An arginine, the first of three in a row, stands on a loop at the binding site of this target, a DNA-binding MarR family transcriptional regulator from Actinomycetes. The rest of the site mixes further arginines with nonpolar side chains on helices and strands.

Target sequence: MTDAPLLLYVVKQLELATRARLDAVLKESGVTALQYTALSVLEHRPTMSAADLARASFVRAQSAADLIGALERRGLIERRIDPDSRRRMLISLTAEGRAFLDTYDPRVEELEEQMLADLGPEDRATFRAFLDTARRALS

Starting design, a 75-residue minibinder: MTAFEEALEILRREYREFKRRLRRGPGRVTRSAALDLADLAALMFDAVEGQPVDLSREAKEVAEEALDAAYEALQ

Co-folded model of the target and the binder:
């Protein structure tokens, strides 16, 4: 068998390429790919603790605090004290955050279509399943 | 230094800076700055799981003090 590059390296190359393209798509907005990811997570889970958002966005605690603060100062999220626990901050999208996603989600979807253009629906489903399996194995 | 110890040092630093600004006047801290400190403290309460007892106790004490200061400023 010919020796192909380790899939670890291919995954790293793909992540770098997608991050660069996401940042380019988001350039005029001033929102980074990481910030967009956090907003996208909140779109599907309307209220999250700061800790849960950090985990779902794959960021360290300090980076999460910076990310949350930056998004709030842009008016895209809001923060409030959890009424059931003063030790927890709850994060939600604002109307402006939802409008931002309405504008940019189609552009990000177009990028995903470009990435997957040569794959039919079955191959895309398999690709998702394999990525999820690998991710869980390292979790 | 572990990632947890680094996070604790960041919380300590940010809490000290927050208190320093408050001493210069109530208008020297914004609502956003208070919420930023509260976020760091909340994240610390989550991060203490599985840490050594002495370090966990220390981190909780700092986080609680930071929350108190942040919430008082948010009145």
């Amino acid at each position: 068998m010919t020796d192909a590059p380790l899939l670890l390296y291919v995954v790293k190359q793909l992540e770098l390429a997608t991050r660069a393209r996401l940042d380019a798509v988001l350039k005029e907005s001033g929102v980074t790919a990481l910030q967009y990811t956090a907003l996208s997570v909140l779109e599907h889970r309307p209220t999250m603790s700061a800790a849960d958002l950090a985990r779902a966005s794959f960021v360290r605690a300090q980076s999460a605090a910076d990310l949350i603060g930056a998004l709030e100062r842009r008016g895209l999220i809001e923060r409030r004290i959890d009424p059931d626990s003063r030790r927890r901050m709850l994060i939600s999208l604002t109307a402006e955050g939802r409008a931002f996603l309405d504008t940019y989600d189609p552009r990000v979807e177009e990028l995903e279509e470009q990435m997957l253009a040569d794959l039919g629906p079955e191959d895309r489903a398999t690709f998702r399943a394999f990525l999820d399996t690998a991710r869980r194995a390292l979790s | 230094m572990t990632a947890f110890e680094e996070a604790l040092e960041i919380l300590r630093r940010e809490y000290r800076e927050f208190k320093r600004r408050l001493r210069r006047g109530p208008g020297r801290v914004t609502r956003s700055a208070a919420l930023d400190l509260a976020d760091l403290a909340a994240l610390m309460f989550d991060a203490v799981e599985g840490q050594p007892v002495d370090l966990s106790r220390e981190a909780k004490e700092v986080a609680e003090e930071a929350l108190d200061a942040a919430y008082e400023a948010l009145q």

All structures and outcomes here are model predictions, not experimental results. Each round makes one substitution in the binder's working design, the best version so far, and only a predicted gain is carried forward.

## Round 1: Ala42Gln

Ala42, on the binder's second helix, grazes the target's Arg87, Arg88 and Met89. Glutamine brings a large predicted loss. No reliable pose emerges, perhaps because the longer, polar side chain lacks room against the loop.

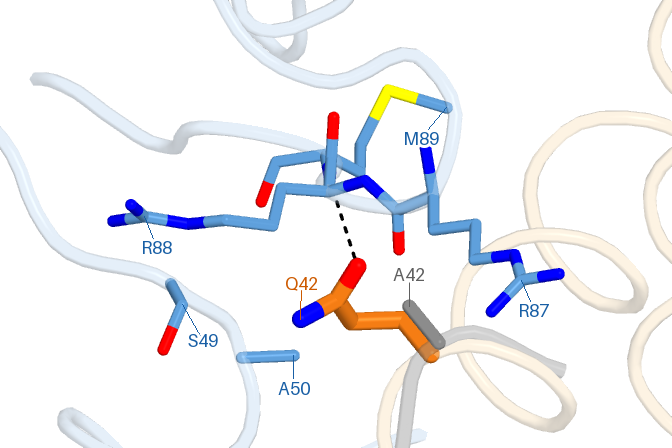
Ala42Gln, with the old side chain gray, the new one orange, and target residues including Arg87, Arg88 and Met89 blue. Here and below, any dashes link polar atoms that lie close in one sampled model; a bond that most other predictions lack is treated as absent in the text.

## Round 2: Glu64Thr

On the third helix, Glu64 forms salt bridges with target Arg86 and Arg87. The predicted loss with threonine is large, and the binder's placement becomes uncertain. A short, neutral side chain presumably cannot replace that charge pairing.

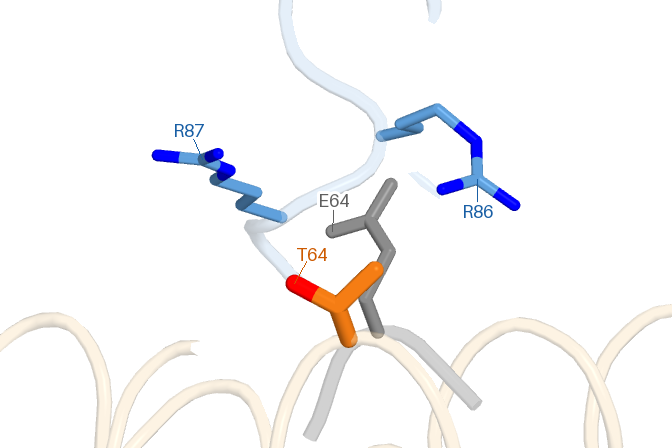
Glu64Thr beside target Arg86 and Arg87.

## Round 3: Phe45Tyr

Phe45, on the second helix, lies against target Arg87. Tyrosine adds only a hydroxyl, yet causes a large predicted loss. With no dependable pose to inspect, a poor fit for that hydroxyl remains a guess.

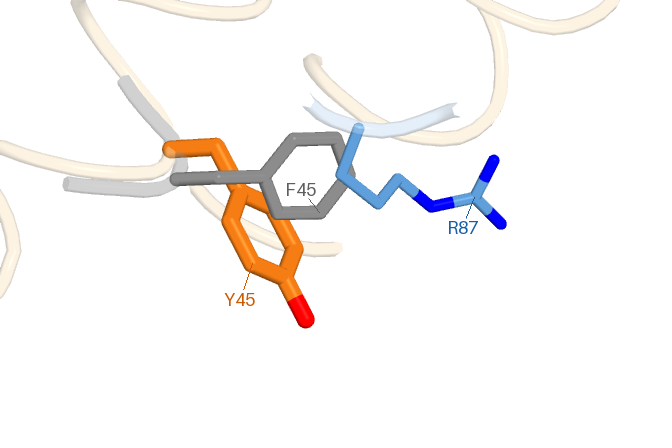
Phe45Tyr beside target Arg87.

## Round 4: Ile10Val

Ile10 reaches from the first helix to target Gln62. Trimming it to valine leaves the prediction essentially unchanged. Valine keeps the contact, so the extra carbon appears dispensable.

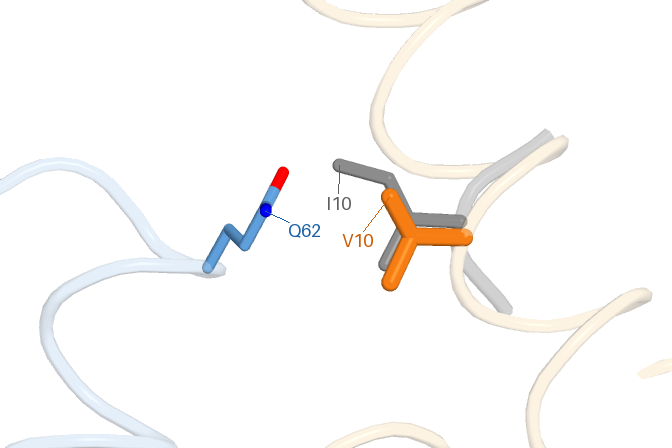
Ile10Val beside target Gln62.

## Round 5: Asp39Trp

Asp39, on the second helix, makes a salt bridge with Arg79 on a target strand. Tryptophan gives a predicted loss. The complex cannot be modelled with confidence, possibly because the indole ring is too bulky here.

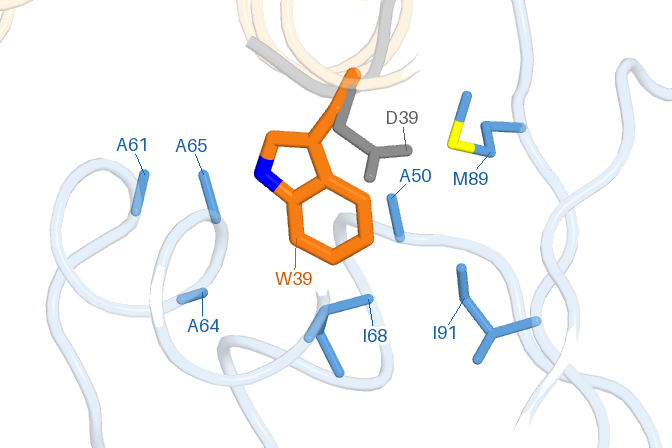
Asp39Trp with target Ala50, Ala65, Ile68 and Met89.

## Round 6: Phe45Val

Valine replaces the Phe45 ring that rests on target Arg87. A large predicted loss follows, with no trustworthy pose. Taken with the tyrosine result, this suggests a need for a flat ring without a polar tip.

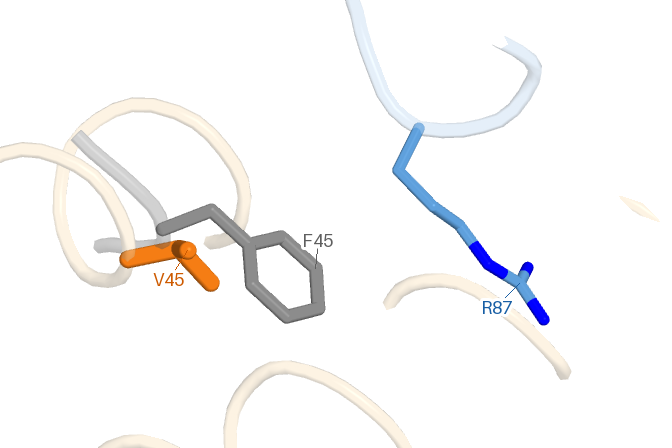
Phe45Val beside target Arg87.

## Round 7: Ala38Tyr

Ala38, on the second helix, touches target Met89. Enlarging it to tyrosine produces a predicted loss. The binding geometry is unresolved, but the helix may pass too close to the target to admit a ring.

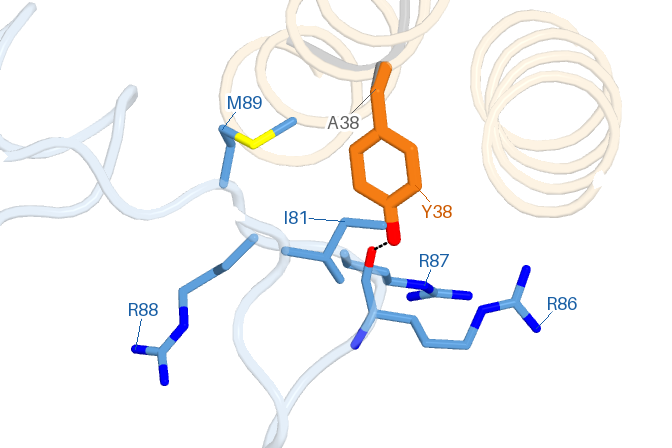
Ala38Tyr with target Ile81, Arg86 and Met89.

## Round 8: Glu64Asp

Aspartate shortens Glu64, the partner of target Arg86 and Arg87. The prediction holds about level. Asp64 bridges only to Arg87, which suggests that keeping a negative charge matters more than reaching both arginines.

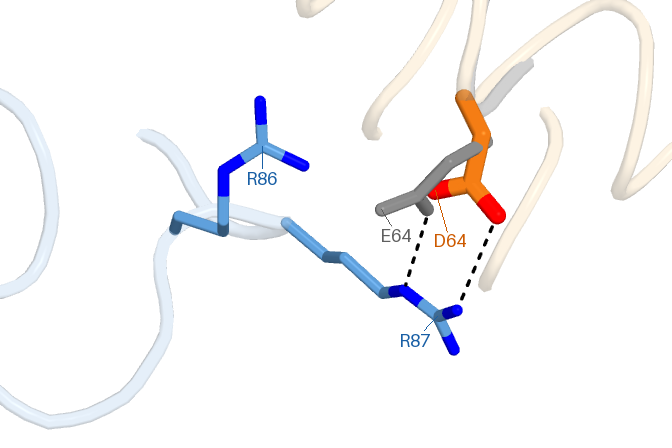
Glu64Asp beside target Arg86 and Arg87.

## Round 9: Leu43Asp

Leu43, on the second helix, nestles among target Ala50, Ala51, Ala61 and Ala65. Aspartate incurs a large predicted loss and leaves no convincing pose. These alanines probably offer a carboxylate nothing in return for the water it must shed.

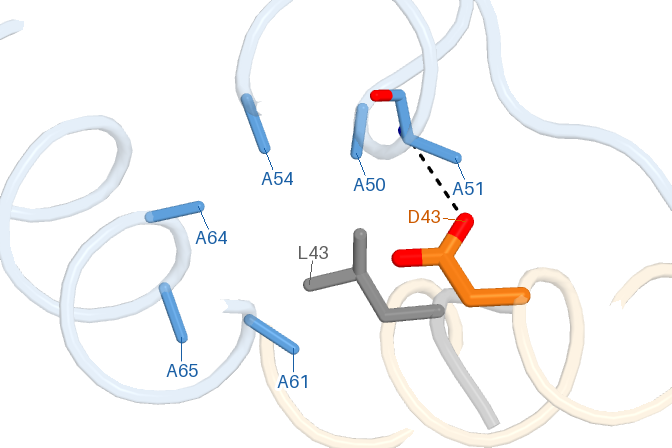
Leu43Asp with target Ala50, Ala51, Ala61 and Ala65.

## Round 10: Asp39Ile

Isoleucine takes the place of Asp39, which pairs with target Arg79. The result is a predicted gain, and Ile39 enters the working design.

The new side chain meets target Ala50, Ala65, Ile68 and Met89. Elsewhere, binder Ala42 settles against target Arg88, while binder Ser32 loses its hydrogen bonds to Glu72 and Arg73, and binder Ala38 leaves Met89. These largely nonpolar surroundings seem to suit a compact, uncharged residue better than an acid, even one with a salt bridge.

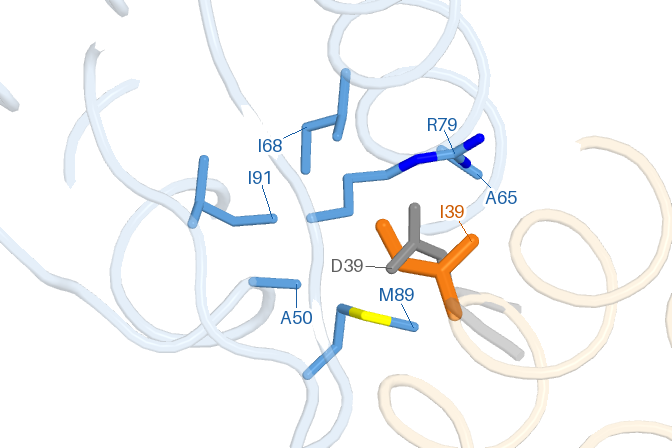
Asp39Ile with target Ala50, Ala65, Ile68, Arg79 and Met89.

## Round 11: Glu64Lys

Lysine reverses the charge of Glu64, which bridges to target Arg86 and Arg87. The design suffers a large predicted loss and has no reliable placement. Repulsion by the arginines is the likely cause, consistent with only acids faring well here.

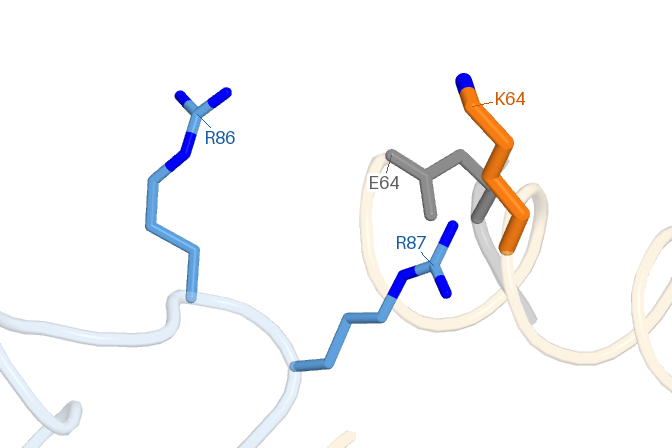
Glu64Lys beside target Arg86 and Arg87.

## Round 12: Ile39Thr

Ile39 sits among target Ala50, Ala65, Ile68 and Met89. Threonine, similarly branched but smaller and polar, delivers a large predicted gain and joins the working design.

Thr39 touches Ala65 and forms a hydrogen bond with target Arg79, as the backbone of binder Leu35 now does too. Threonine plausibly serves both sides of this position, offering a methyl to the nonpolar surface and a hydroxyl to the arginine without burying a charge.

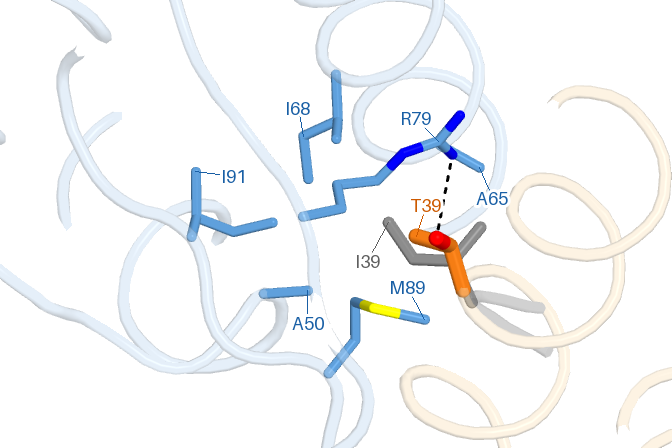
Ile39Thr with target Ala65, Ile68, Arg79 and Met89.

## Round 13: Leu40Tyr

Leu40, on the second helix, leans on target Ala65. Tyrosine makes little difference to the prediction. It retains Ala65, reaches target Gln62 and donates a hydrogen bond to Asp66, but these additions bring no evident benefit, so leucine stays.

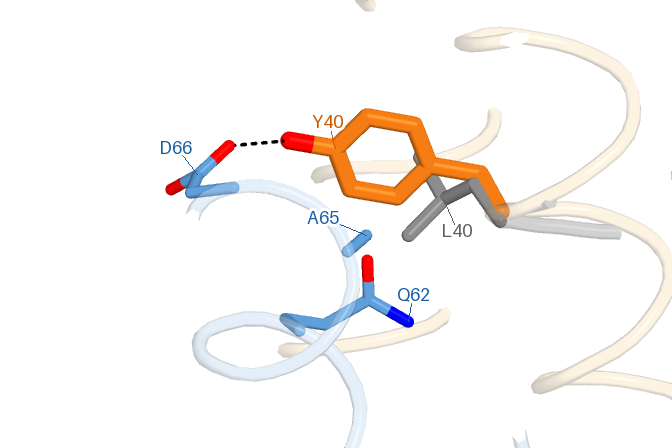
Leu40Tyr with target Gln62, Ala65 and Asp66.

## Round 14: Asp46Pro

Asp46, on the second helix, touches target Ala51 and forms a salt bridge with Arg55. Proline leads to a predicted loss. Only the Ala51 contact survives, and both the missing charge and proline's tendency to distort helices could contribute.

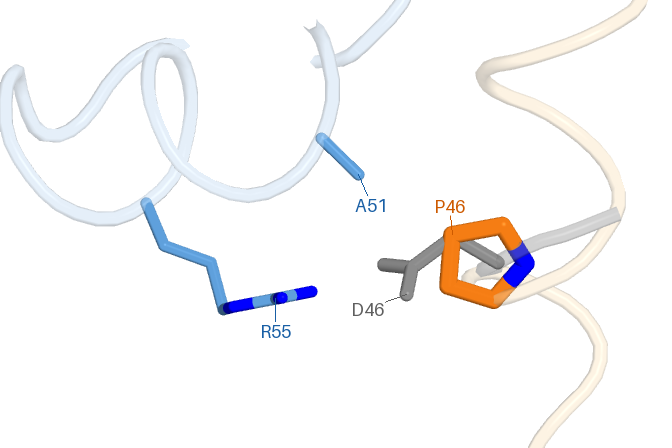
Asp46Pro beside target Ala51 and Arg55.

## Round 15: Asp68Asn

Asp68, on the third helix, pairs with target Arg86. With neutral asparagine, the prediction is much the same. Asn68 makes no lasting target contact, so this salt bridge looks expendable, perhaps because binder Glu64 also engages Arg86.

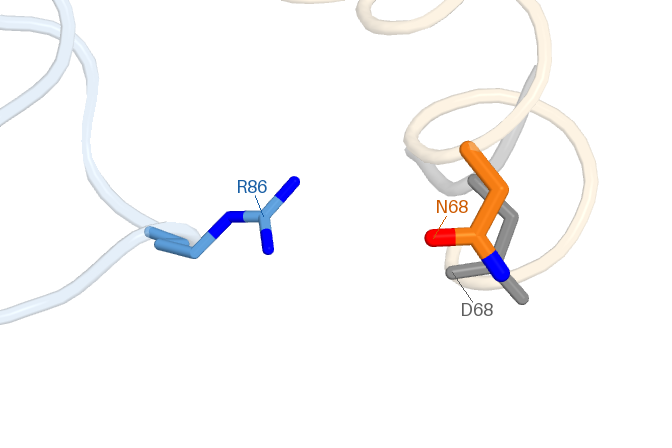
Asp68Asn beside target Arg86.

## Round 16: Tyr71Glu

In the working design, Tyr71 on the third helix only brushes target Ile81 and Arg86. Glutamate yields a predicted gain and is carried forward.

Glu71 lies against Ile81 and forms a salt bridge with Arg86. Binder Ala38 and Ala42 pick up target Ile81 and Met89, respectively, while binder Leu43 and Leu67 lose touch with Ala64 and Arg87. The benefit probably comes from exchanging a loosely engaged ring for a charge that complements the loop.

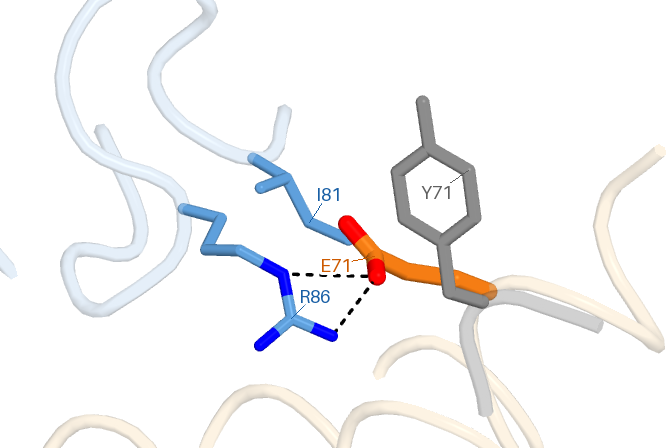
Tyr71Glu beside target Ile81 and Arg86.

## Round 17: Thr39Trp

Thr39 contacts target Ala65 and shares a hydrogen bond with Arg79. Replacing it with tryptophan causes a large predicted loss.

The ring spreads over target Ala50, Ala64, Ala65, Ile68, Met89 and Ile91. However, Arg79 loses its hydrogen bonds to this position and the binder's Leu35 backbone, binder Asp36 loses its bridge to Arg73, and binder Leu40 leaves Ala65. The added bulk apparently disrupts more valuable neighboring interactions.

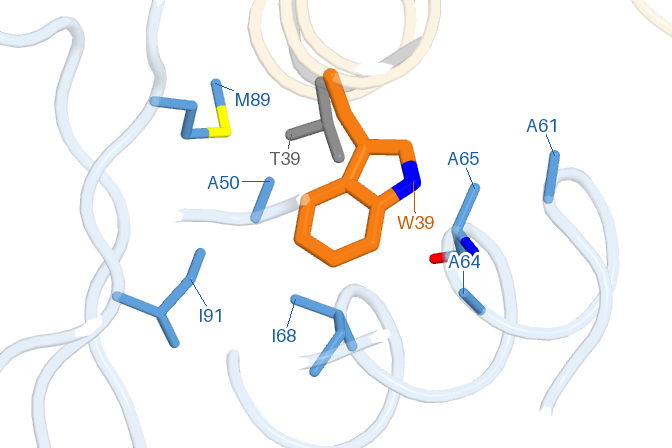
Thr39Trp with target Ala50, Ala64, Ala65, Ile68, Met89 and Ile91.

## Round 18: Ala38Asp

Ala38 now rests on target Ile81. With aspartate there, the predicted loss is large.

Asp38 touches both Ile81 and Met89, and binder Ala42 loses Met89. Binder Thr39, Leu43 and Leu67 gain contacts with target Ile68, Ala64 and Arg87, respectively. The cost of pressing a charge against nonpolar side chains likely outweighs them. As with tyrosine, the extra size may also matter.

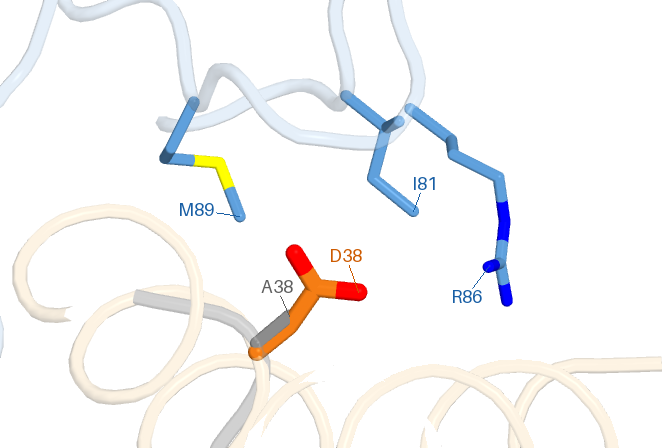
Ala38Asp with target Ile81, Arg86 and Met89.

## Round 19: Ile10Lys

Lysine replaces Ile10, which touches target Gln62. Neither a clear gain nor a loss is predicted.

Lys10 keeps that contact and bridges to target Asp66. Binder Glu6 gains a hydrogen bond to Gln62, and binder Leu43 trades target Ala61 for Ala64. Given the similar result with valine, position 10 appears permissive.

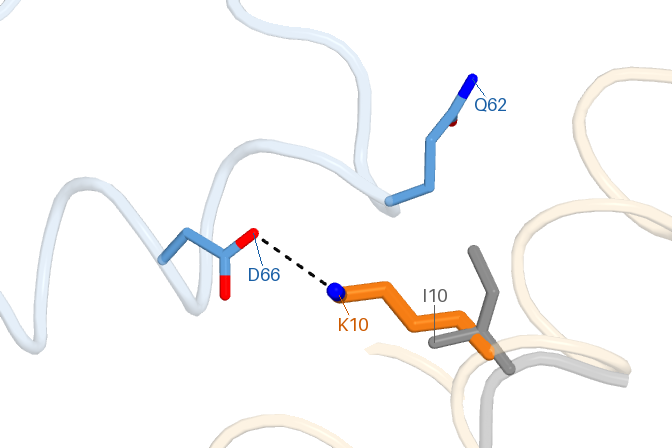
Ile10Lys beside target Gln62 and Asp66.

## What the target favors

The best design overall is the working design from round 16, which differs from the start by Asp39Thr and Tyr71Glu. It shows a large predicted gain over the start, and its interface is modelled with confidence.

Final sequence: MTAFEEALEILRREYREFKRRLRRGPGRVTRSAALDLATLAALMFDAVEGQPVDLSREAKEVAEEALDAAEEALQ

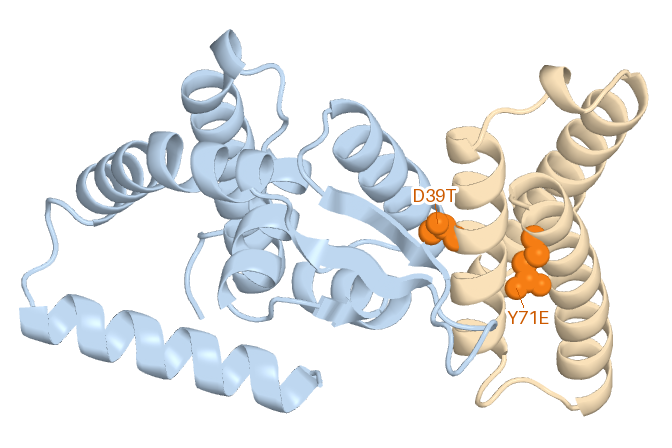
The final complex, with the target pale blue, the binder pale orange, and the Asp39Thr and Tyr71Glu side chains as orange spheres.

The predictions favor a closely fitted second helix on the binder, with small alanines at 38 and 42, leucine at 43 for the target's alanine patch, phenylalanine at 45 for Arg87, and aspartate at 46 for Arg55. Position 39 does best with threonine, which is compact, uncharged and able to form a hydrogen bond with target Arg79. On the third helix, they favor an acid at 64 and glutamate at 71 facing the arginine loop. Positions 10, 40 and 68 tolerate the alternatives tried.

They disfavor bulk at 38, 39 and 42, acids against nonpolar surfaces at 38 and 43, tyrosine or valine at 45, proline at 46, and threonine or lysine at 64. For predicted binding to this target, matching local size and polarity counts for more than touching additional residues.